# Fitting a minibinder to an L,D-transpeptidase domain

A phenylalanine on a β-strand marks this site, with aliphatic side chains beside it and charged ones farther out. It belongs to the target, an L,D-TPase catalytic domain-containing protein from Alphaproteobacteria. The binder is a helical miniprotein of 66 residues. All structures and binding effects here are computed rather than measured, and may be mistaken.

Target sequence: MREAVQPAAIDDSGAKTESLQLASRTPSSFPKFHIRTTALPKLADMVLVRKGARTLSLMKDGGIIRSFRMALGKTPVGHKVFEGDGRTPEGFYTIDARRAASNFYKALHISYPRPDDVSRARALGASPGGAIMIHGLPNDISADYVGHPYEDWTDGCIAVTNAEMDEIWKMVSPGIPIVILP

Starting binder: QRLSRRFQRIMDVAAREYLKDHPDAAGILALIRSAWDAALREPGARPDPDDEGALSPEELLRRYRR

Predicted complex (target, then binder):
Amino acid sequence: MREAVQPAAIDDSGAKTESLQLASRTPSSFPKFHIRTTALPKLADMVLVRKGARTLSLMKDGGIIRSFRMALGKTPVGHKVFEGDGRTPEGFYTIDARRAASNFYKALHISYPRPDDVSRARALGASPGGAIMIHGLPNDISADYVGHPYEDWTDGCIAVTNAEMDEIWKMVSPGIPIVILP
Amino acid sequence: QRLSRRFQRIMDVAAREYLKDHPDAAGILALIRSAWDAALREPGARPDPDDEGALSPEELLRRYRR
């Protein structure tokens, strides 16, 4: 019994076509169905942060293509109101810049504050703050030292490990939205 | 004014994911208002006049009020 079992299956399954997928780990006896595409990383069209779940998800066409556990600001509940409050913003923003050289490895800038954030802080006589990023760990510091990811250790930024930041860096282009949910 | 279909799809995803953690409609309305305010202030976020499926703010809010 050899796997000739697959023969018919050659029908590509998929006969019509979808067989192309390959996906690809069909039994090795028929590798010719794999189409050699350029191996490009998937690009996200949206970043979704769920603060309560401590997840940062990269989205494409409404589906999750990658998720990461992440750490928040030291005051993890509630939308950021003013500089120094330790809160991570909530709402709709844009990833609007990259920082390849950061004190936290690599960073992506989030477009906080928006004008409404500024107005809210000023109504309290305060600065809204800024420089809210998705970033890696402090340079030359282990995850264990800051308690990552079990402690929320930032001043309002969203932190992942350096390896995770490398994945995010490849999949997220400036200009896409980020939605930060409580 | 009307939101583009791209923005509407982003809102649909965000609302769907919000409801997994928060089964209440008030948070969705706040999210929609935040996103709407952002869209009105961002250059290029305004509705595309050629977008046949664009919704007004009121139409979008109705989808999520329950």

From the binder's first helix, F7 and I10 meet target F92, and D21 forms a salt bridge with target R50. From the second, L31 rests on target L181, A35 touches target F92, and S34 hydrogen-bonds to target R114. This design is the first running best, and every swap is made in the binder.

## M11->K + A14->E

With M11->K + A14->E in the first helix, predicted binding is greatly reduced. Binder M11 has no steady partner, while A14 grazes target M46, V179 and L181. The variant cannot be placed with confidence. A glutamate facing those nonpolar residues probably loses its water without compensation, though the lysine may share the blame.

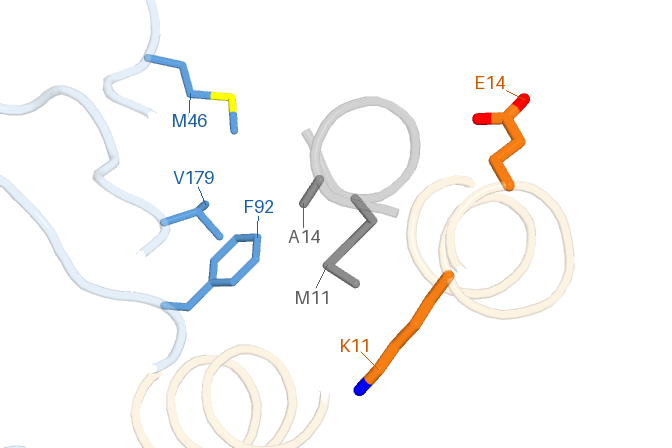
M11->K + A14->E is overlaid on the earlier pose, with old side chains gray, new ones orange, and target M46, F92 and V179 blue. In every panel, a dashed line is a polar contact in that particular model; the text goes by what most predictions agree on, which may be fewer bonds.

## I10->G + M11->L

The variant I10->G + M11->L ranks far lower than the running best. Binder I10 nestles among target M46, F92 and P177, and glycine has no side chain to fill that space. No reliable pose emerges. Lost packing and a floppier helix are plausible causes, but the leucine's effect is not separated from them.

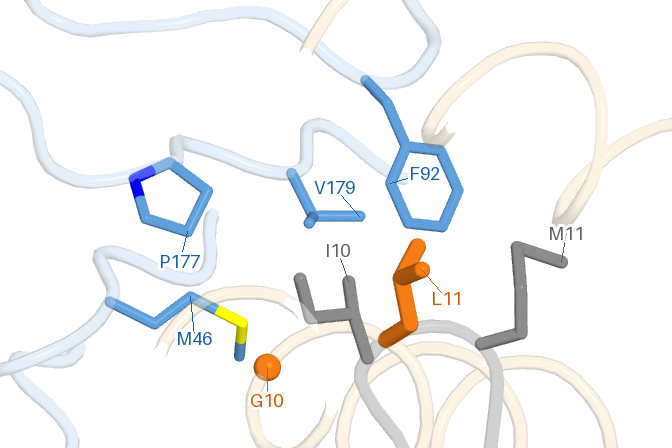
I10->G + M11->L is shown beside target M46, F92, P177 and V179.

## R6->K + I10->K

Computed binding drops sharply with R6->K + I10->K. Binder R6 only brushes target G175 and P177, and its swap preserves the charge. The likelier reason the pose becomes uncertain is the lysine at position 10, which brings an ammonium group into nonpolar surroundings.

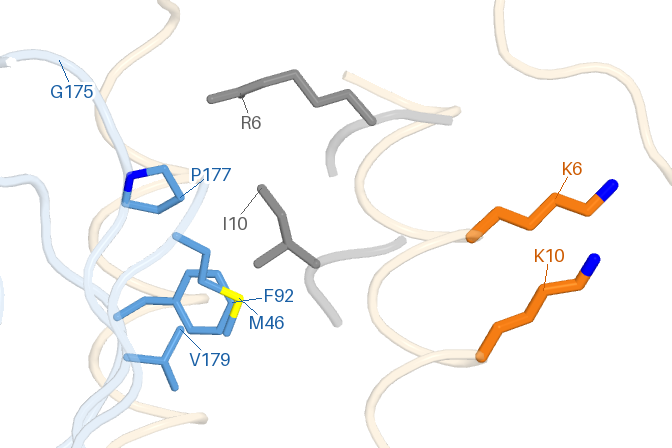
R6->K + I10->K is overlaid on the earlier pose near target M46, F92, G175 and P177.

## H22->V

H22->V leaves predicted binding essentially unchanged. From the loop after the first helix, binder H22 lies against target P182 and hydrogen-bonds to its backbone. Valine does neither, while binder V13 and A14 gain contacts with target G62 and V179, respectively. The histidine's interactions seem dispensable or offset. The swap is not kept.

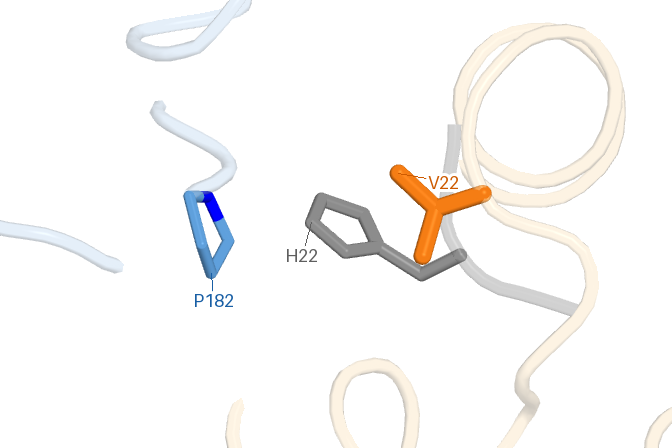
H22->V is shown with target P182.

## I10->L + A38->S

The pair I10->L + A38->S is predicted to be harmless, with no clear gain. Leucine retains the isoleucine's contacts with target M46, F92 and P177 and adds V179, which suggests that a similar aliphatic side chain can serve here. In the second helix, serine turns a glancing contact with target R114 into a hydrogen bond. Neither swap is carried forward.

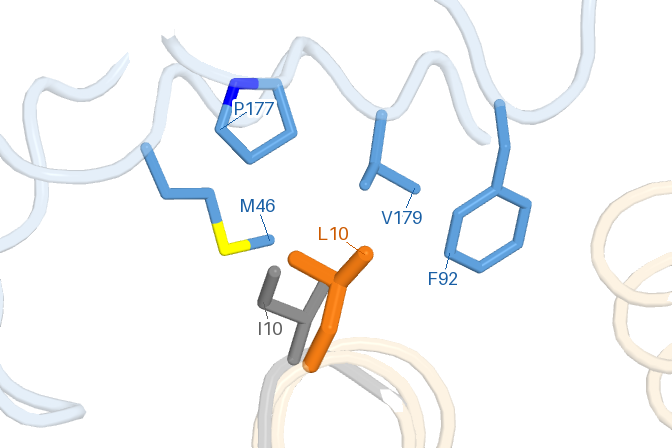
I10->L is shown among target M46, F92, P177 and V179.

## A14->D + E17->H

For A14->D + E17->H, predicted binding falls steeply. Aspartate puts a carboxylate where the small alanine faces nonpolar target residues, and histidine replaces a glutamate that leans on target L48. The variant has no dependable pose. The result echoes A14->E, although neither acidic swap is tested alone.

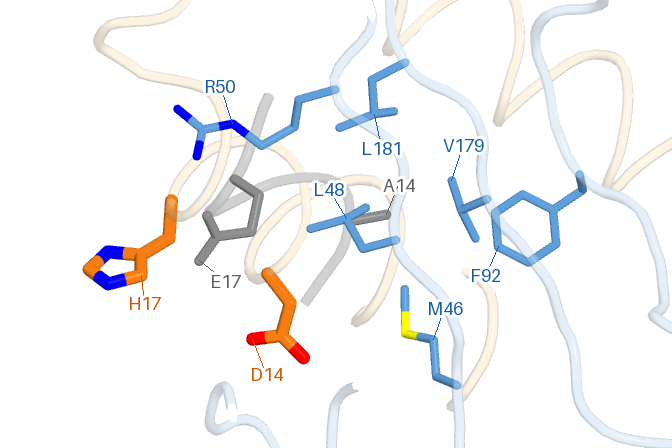
A14->D + E17->H is overlaid on the earlier pose by target M46, L48, R50, V179 and L181.

## Y18->R + L31->V

Together, Y18->R + L31->V are predicted to be very harmful. Binder Y18 in the first helix touches target P182, and binder L31 in the second covers the adjacent target L181. Trading a ring for a charge and shortening the leucine may uncover this nonpolar patch, but the new pose is too uncertain to tell.

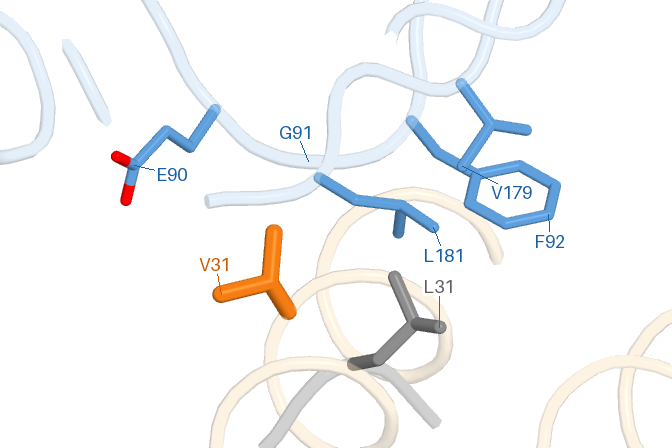
L31->V is overlaid on the earlier pose near target G91, F92, V179 and L181.

## L55->E

L55->E ranks about level with the running best. Neither leucine nor glutamate at this loop position holds a contact with the target, which may explain the tolerance. Binder F7 loses its contact with target F92 at no evident cost. The starting design remains the running best.

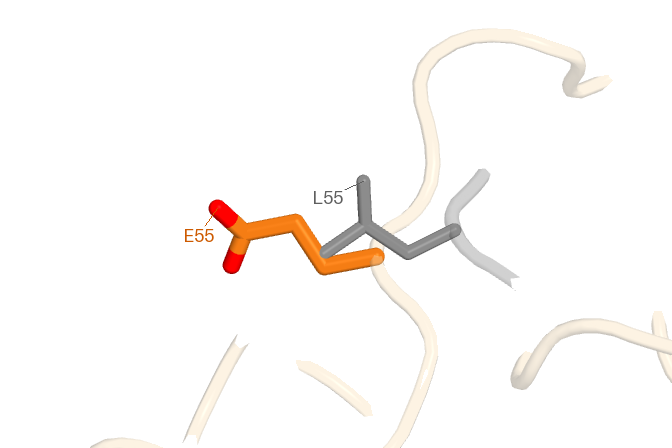
L55->E is shown with the old binder overlaid on the new pose and no target residue nearby.

## A14->M + H22->I

Computed binding goes far down with A14->M + H22->I, and the binder's placement becomes unclear. The earlier valine at position 22 gives up the contacts with target P182 harmlessly, so suspicion falls on position 14. Methionine is nonpolar, hinting that the space facing target M46, V179 and L181 is simply too tight for much more than alanine.

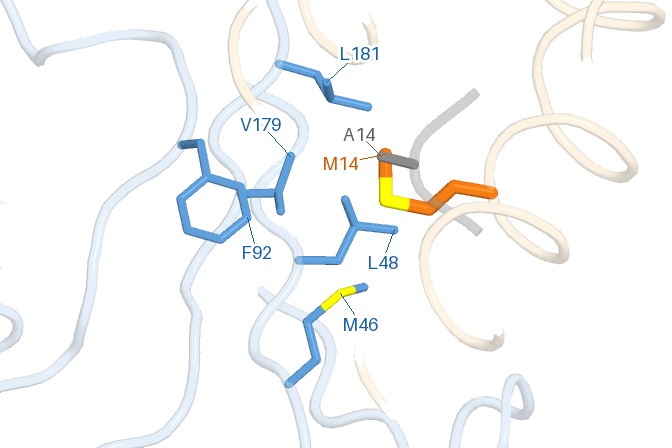
A14->M is shown against target M46, L48, F92, V179 and L181.

## I10->L + A35->D

With I10->L + A35->D, the variant ranks much lower and lacks a trustworthy pose. Leucine at position 10 is tolerated alongside A38->S, making the aspartate the likelier cause. Binder A35 sits against target F92, whose aromatic ring offers a carboxylate little in exchange for lost water.

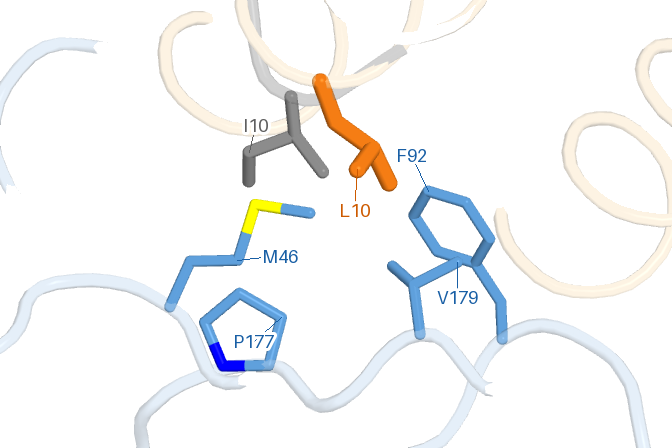
I10->L is overlaid on the earlier pose among target M46, F92, P177 and V179.

## Y18->V

Predicted binding is reduced by Y18->V. The tyrosine reaches target P182, whereas the valine variant cannot be reliably positioned. A short, β-branched side chain may both miss that surface and sit less comfortably in the helix.

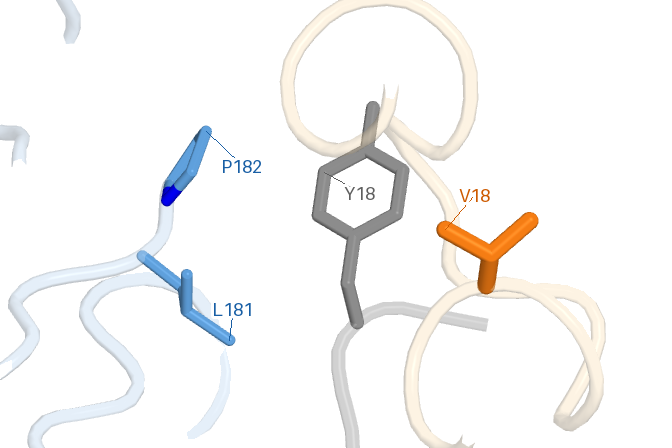
Y18->V is shown beside target L181 and P182.

## I10->H

On its own, I10->H is predicted to be strongly harmful. The snug fit against target M46, F92 and P177 gives way to an uncertain pose. Histidine is flat and polar, and together with the glycine, lysine and leucine variants it suggests that position 10 needs aliphatic bulk.

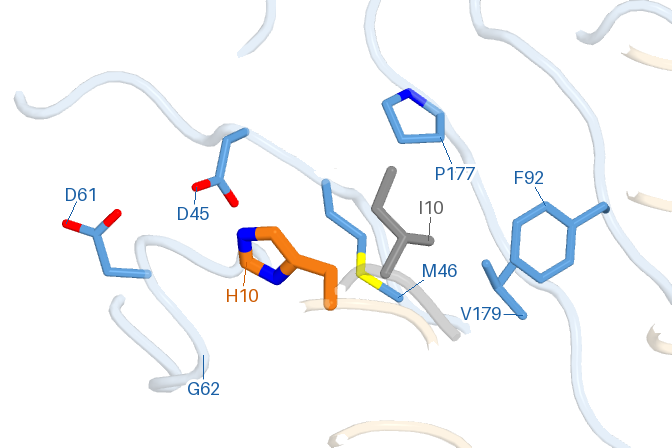
I10->H is overlaid on the earlier pose near target D45, M46, F92 and P177.

## M11->L + A35->L

With M11->L + A35->L, predicted binding is greatly improved. Binder L11 engages target F92, where methionine had no steady contact, and position 35 shifts from target F92 to G91 and V179. Binder A39 and E42 also close around target F92, with E42 hydrogen-bonding to target T94. Binder Y18, S34 and R41 lose their respective holds on target P182, R114 and P115.

Fuller burial of the phenylalanine and its neighbours plausibly outweighs these losses, though neither leucine can be credited alone. Both are carried forward in the new running best.

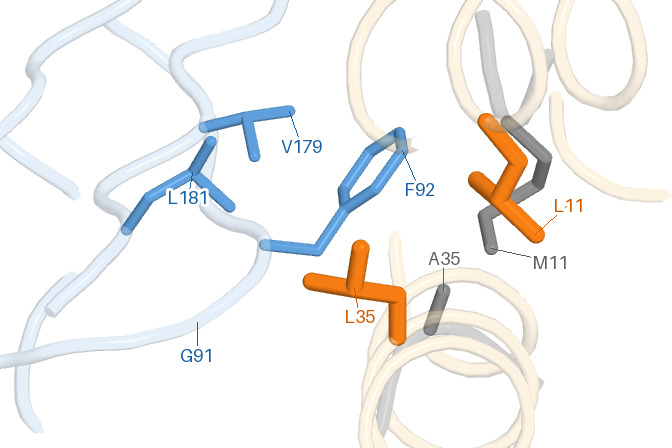
M11->L + A35->L is shown with target G91, F92, V179 and L181.

## L31->F

L31->F ranks lower than the new running best. Phenylalanine keeps the leucine's contact with target L181 and adds P182, while binder Y18 and L35 pick up target P182 and F92, respectively. These added contacts do not explain the decline, and leucine stays.

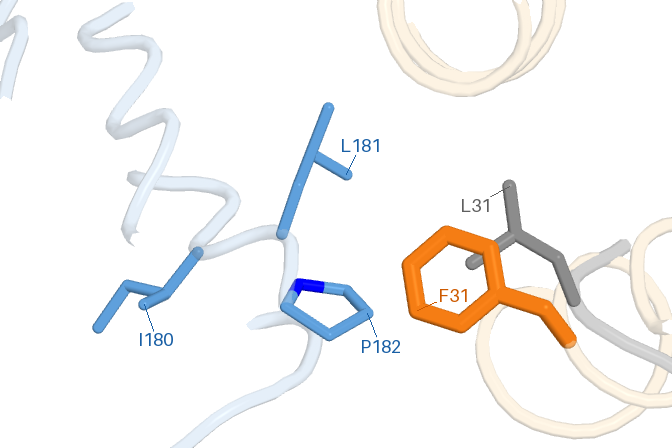
L31->F is shown next to target I180, L181 and P182.

## R41->Q

Computed binding goes up with R41->Q. At the end of the second helix, the arginine only skims target R114, a like charge. Glutamine settles against target R114, P115 and D116, hydrogen-bonding to both the backbone and side chain of D116. Binder A38 and E42 also come to rest on target R114. A neutral amide probably relieves repulsion while suiting this polar edge. The swap joins the running best.

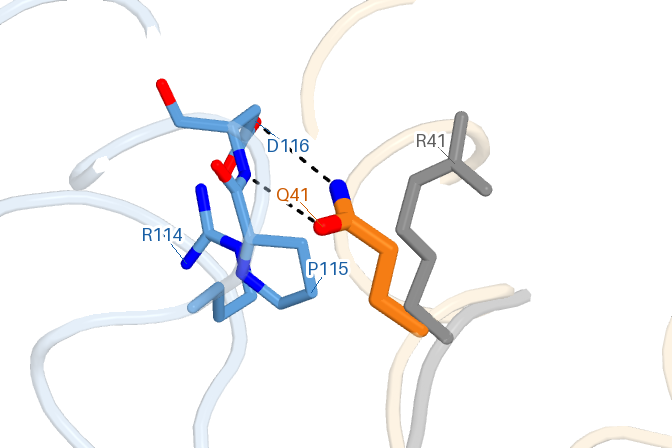
R41->Q is shown with target R114, P115 and D116.

## I10->S + L35->D

The combination I10->S + L35->D reduces predicted binding severely. The binder takes a different pose, in which S10 touches target M46 and M59 and hydrogen-bonds to target D45 and the backbone of D61 and G62. Binder D35 leaves target G91 and V179 for F92 and a salt bridge with R114. The new polar contacts apparently cannot replace the lost aliphatic packing.

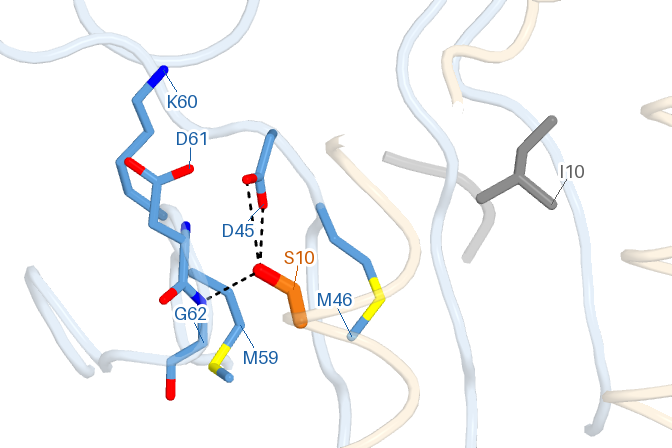
I10->S is shown near target D45, M46, M59, D61 and G62, with the old binder overlaid on the new pose.

## L60->F

L60->F is predicted to be helpful. Neither residue at this third-helix position has a steady target contact, yet binder E17 gains a salt bridge with target R50, and binder Y18 meets target L181. The ring may adjust how the helices pack together, but the contacts do not establish a mechanism. This variant becomes the running best.

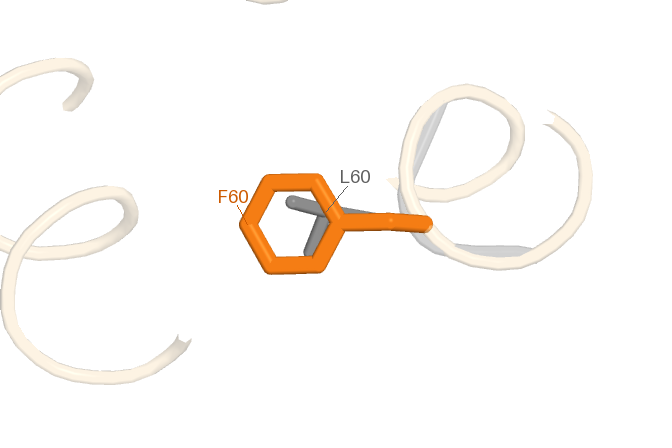
L60->F is shown with no target residue close enough to draw.

## R16->Y

R16->Y ranks far below the running best. Binder R16, in the first helix, has no lasting target contact at this stage, although it hydrogen-bonds to the backbone of target G62 in the starting design. The tyrosine variant yields no convincing pose, and the contacts leave the loss unexplained. Arginine stays.

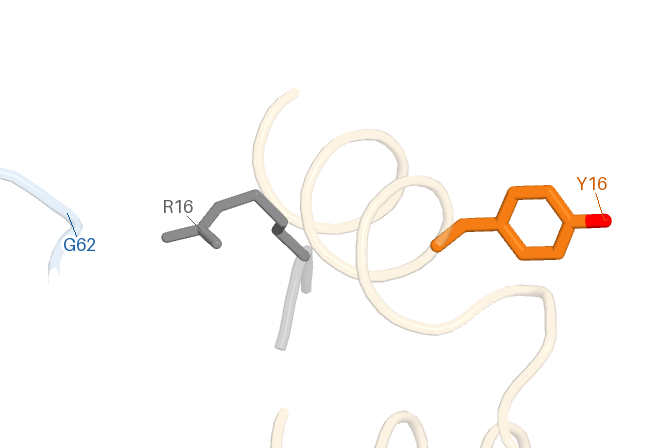
R16->Y is overlaid on the earlier pose near target G62.

## The design with M11->L + A35->L + R41->Q + L60->F

The overall best carries M11->L + A35->L + R41->Q + L60->F. It ranks far higher than the start, and its interface is predicted with confidence.

Final binder: QRLSRRFQRILDVAAREYLKDHPDAAGILALIRSLWDAALQEPGARPDPDDEGALSPEEFLRRYRR

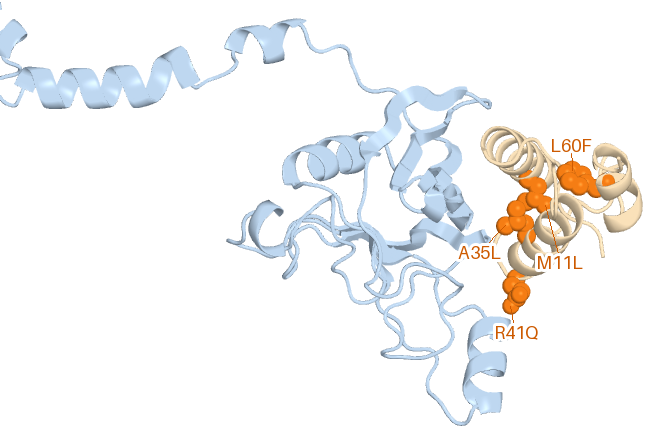
The whole final complex shows the target in pale blue, the binder in pale orange, and the side chains changed from the start as orange spheres.

## What this target wants

The predictions favor a nonpolar cover over target F92 and the strand residues M46, P177, V179 and L181. On the binder, that means isoleucine or leucine at 10, leucines together at 11 and 35, and a small alanine at 14. Leucine is preferred to phenylalanine at 31, and tyrosine to valine at 18.

At the edges, they favor matched polar groups. A neutral glutamine at binder position 41 meets target D116, while in the final model binder E17 and D21 pair with target R50, and binder E42 hydrogen-bonds to target T94 and S111. Phenylalanine at binder position 60 and arginine at 16 are also favored, despite lacking steady contacts.

The predictions disfavor glycine or polar side chains at binder position 10 and, on the evidence of paired swaps, larger residues at 14 and aspartate at 35. Extra contacts alone do not ensure better computed binding, least of all when they come at the expense of the nonpolar centre.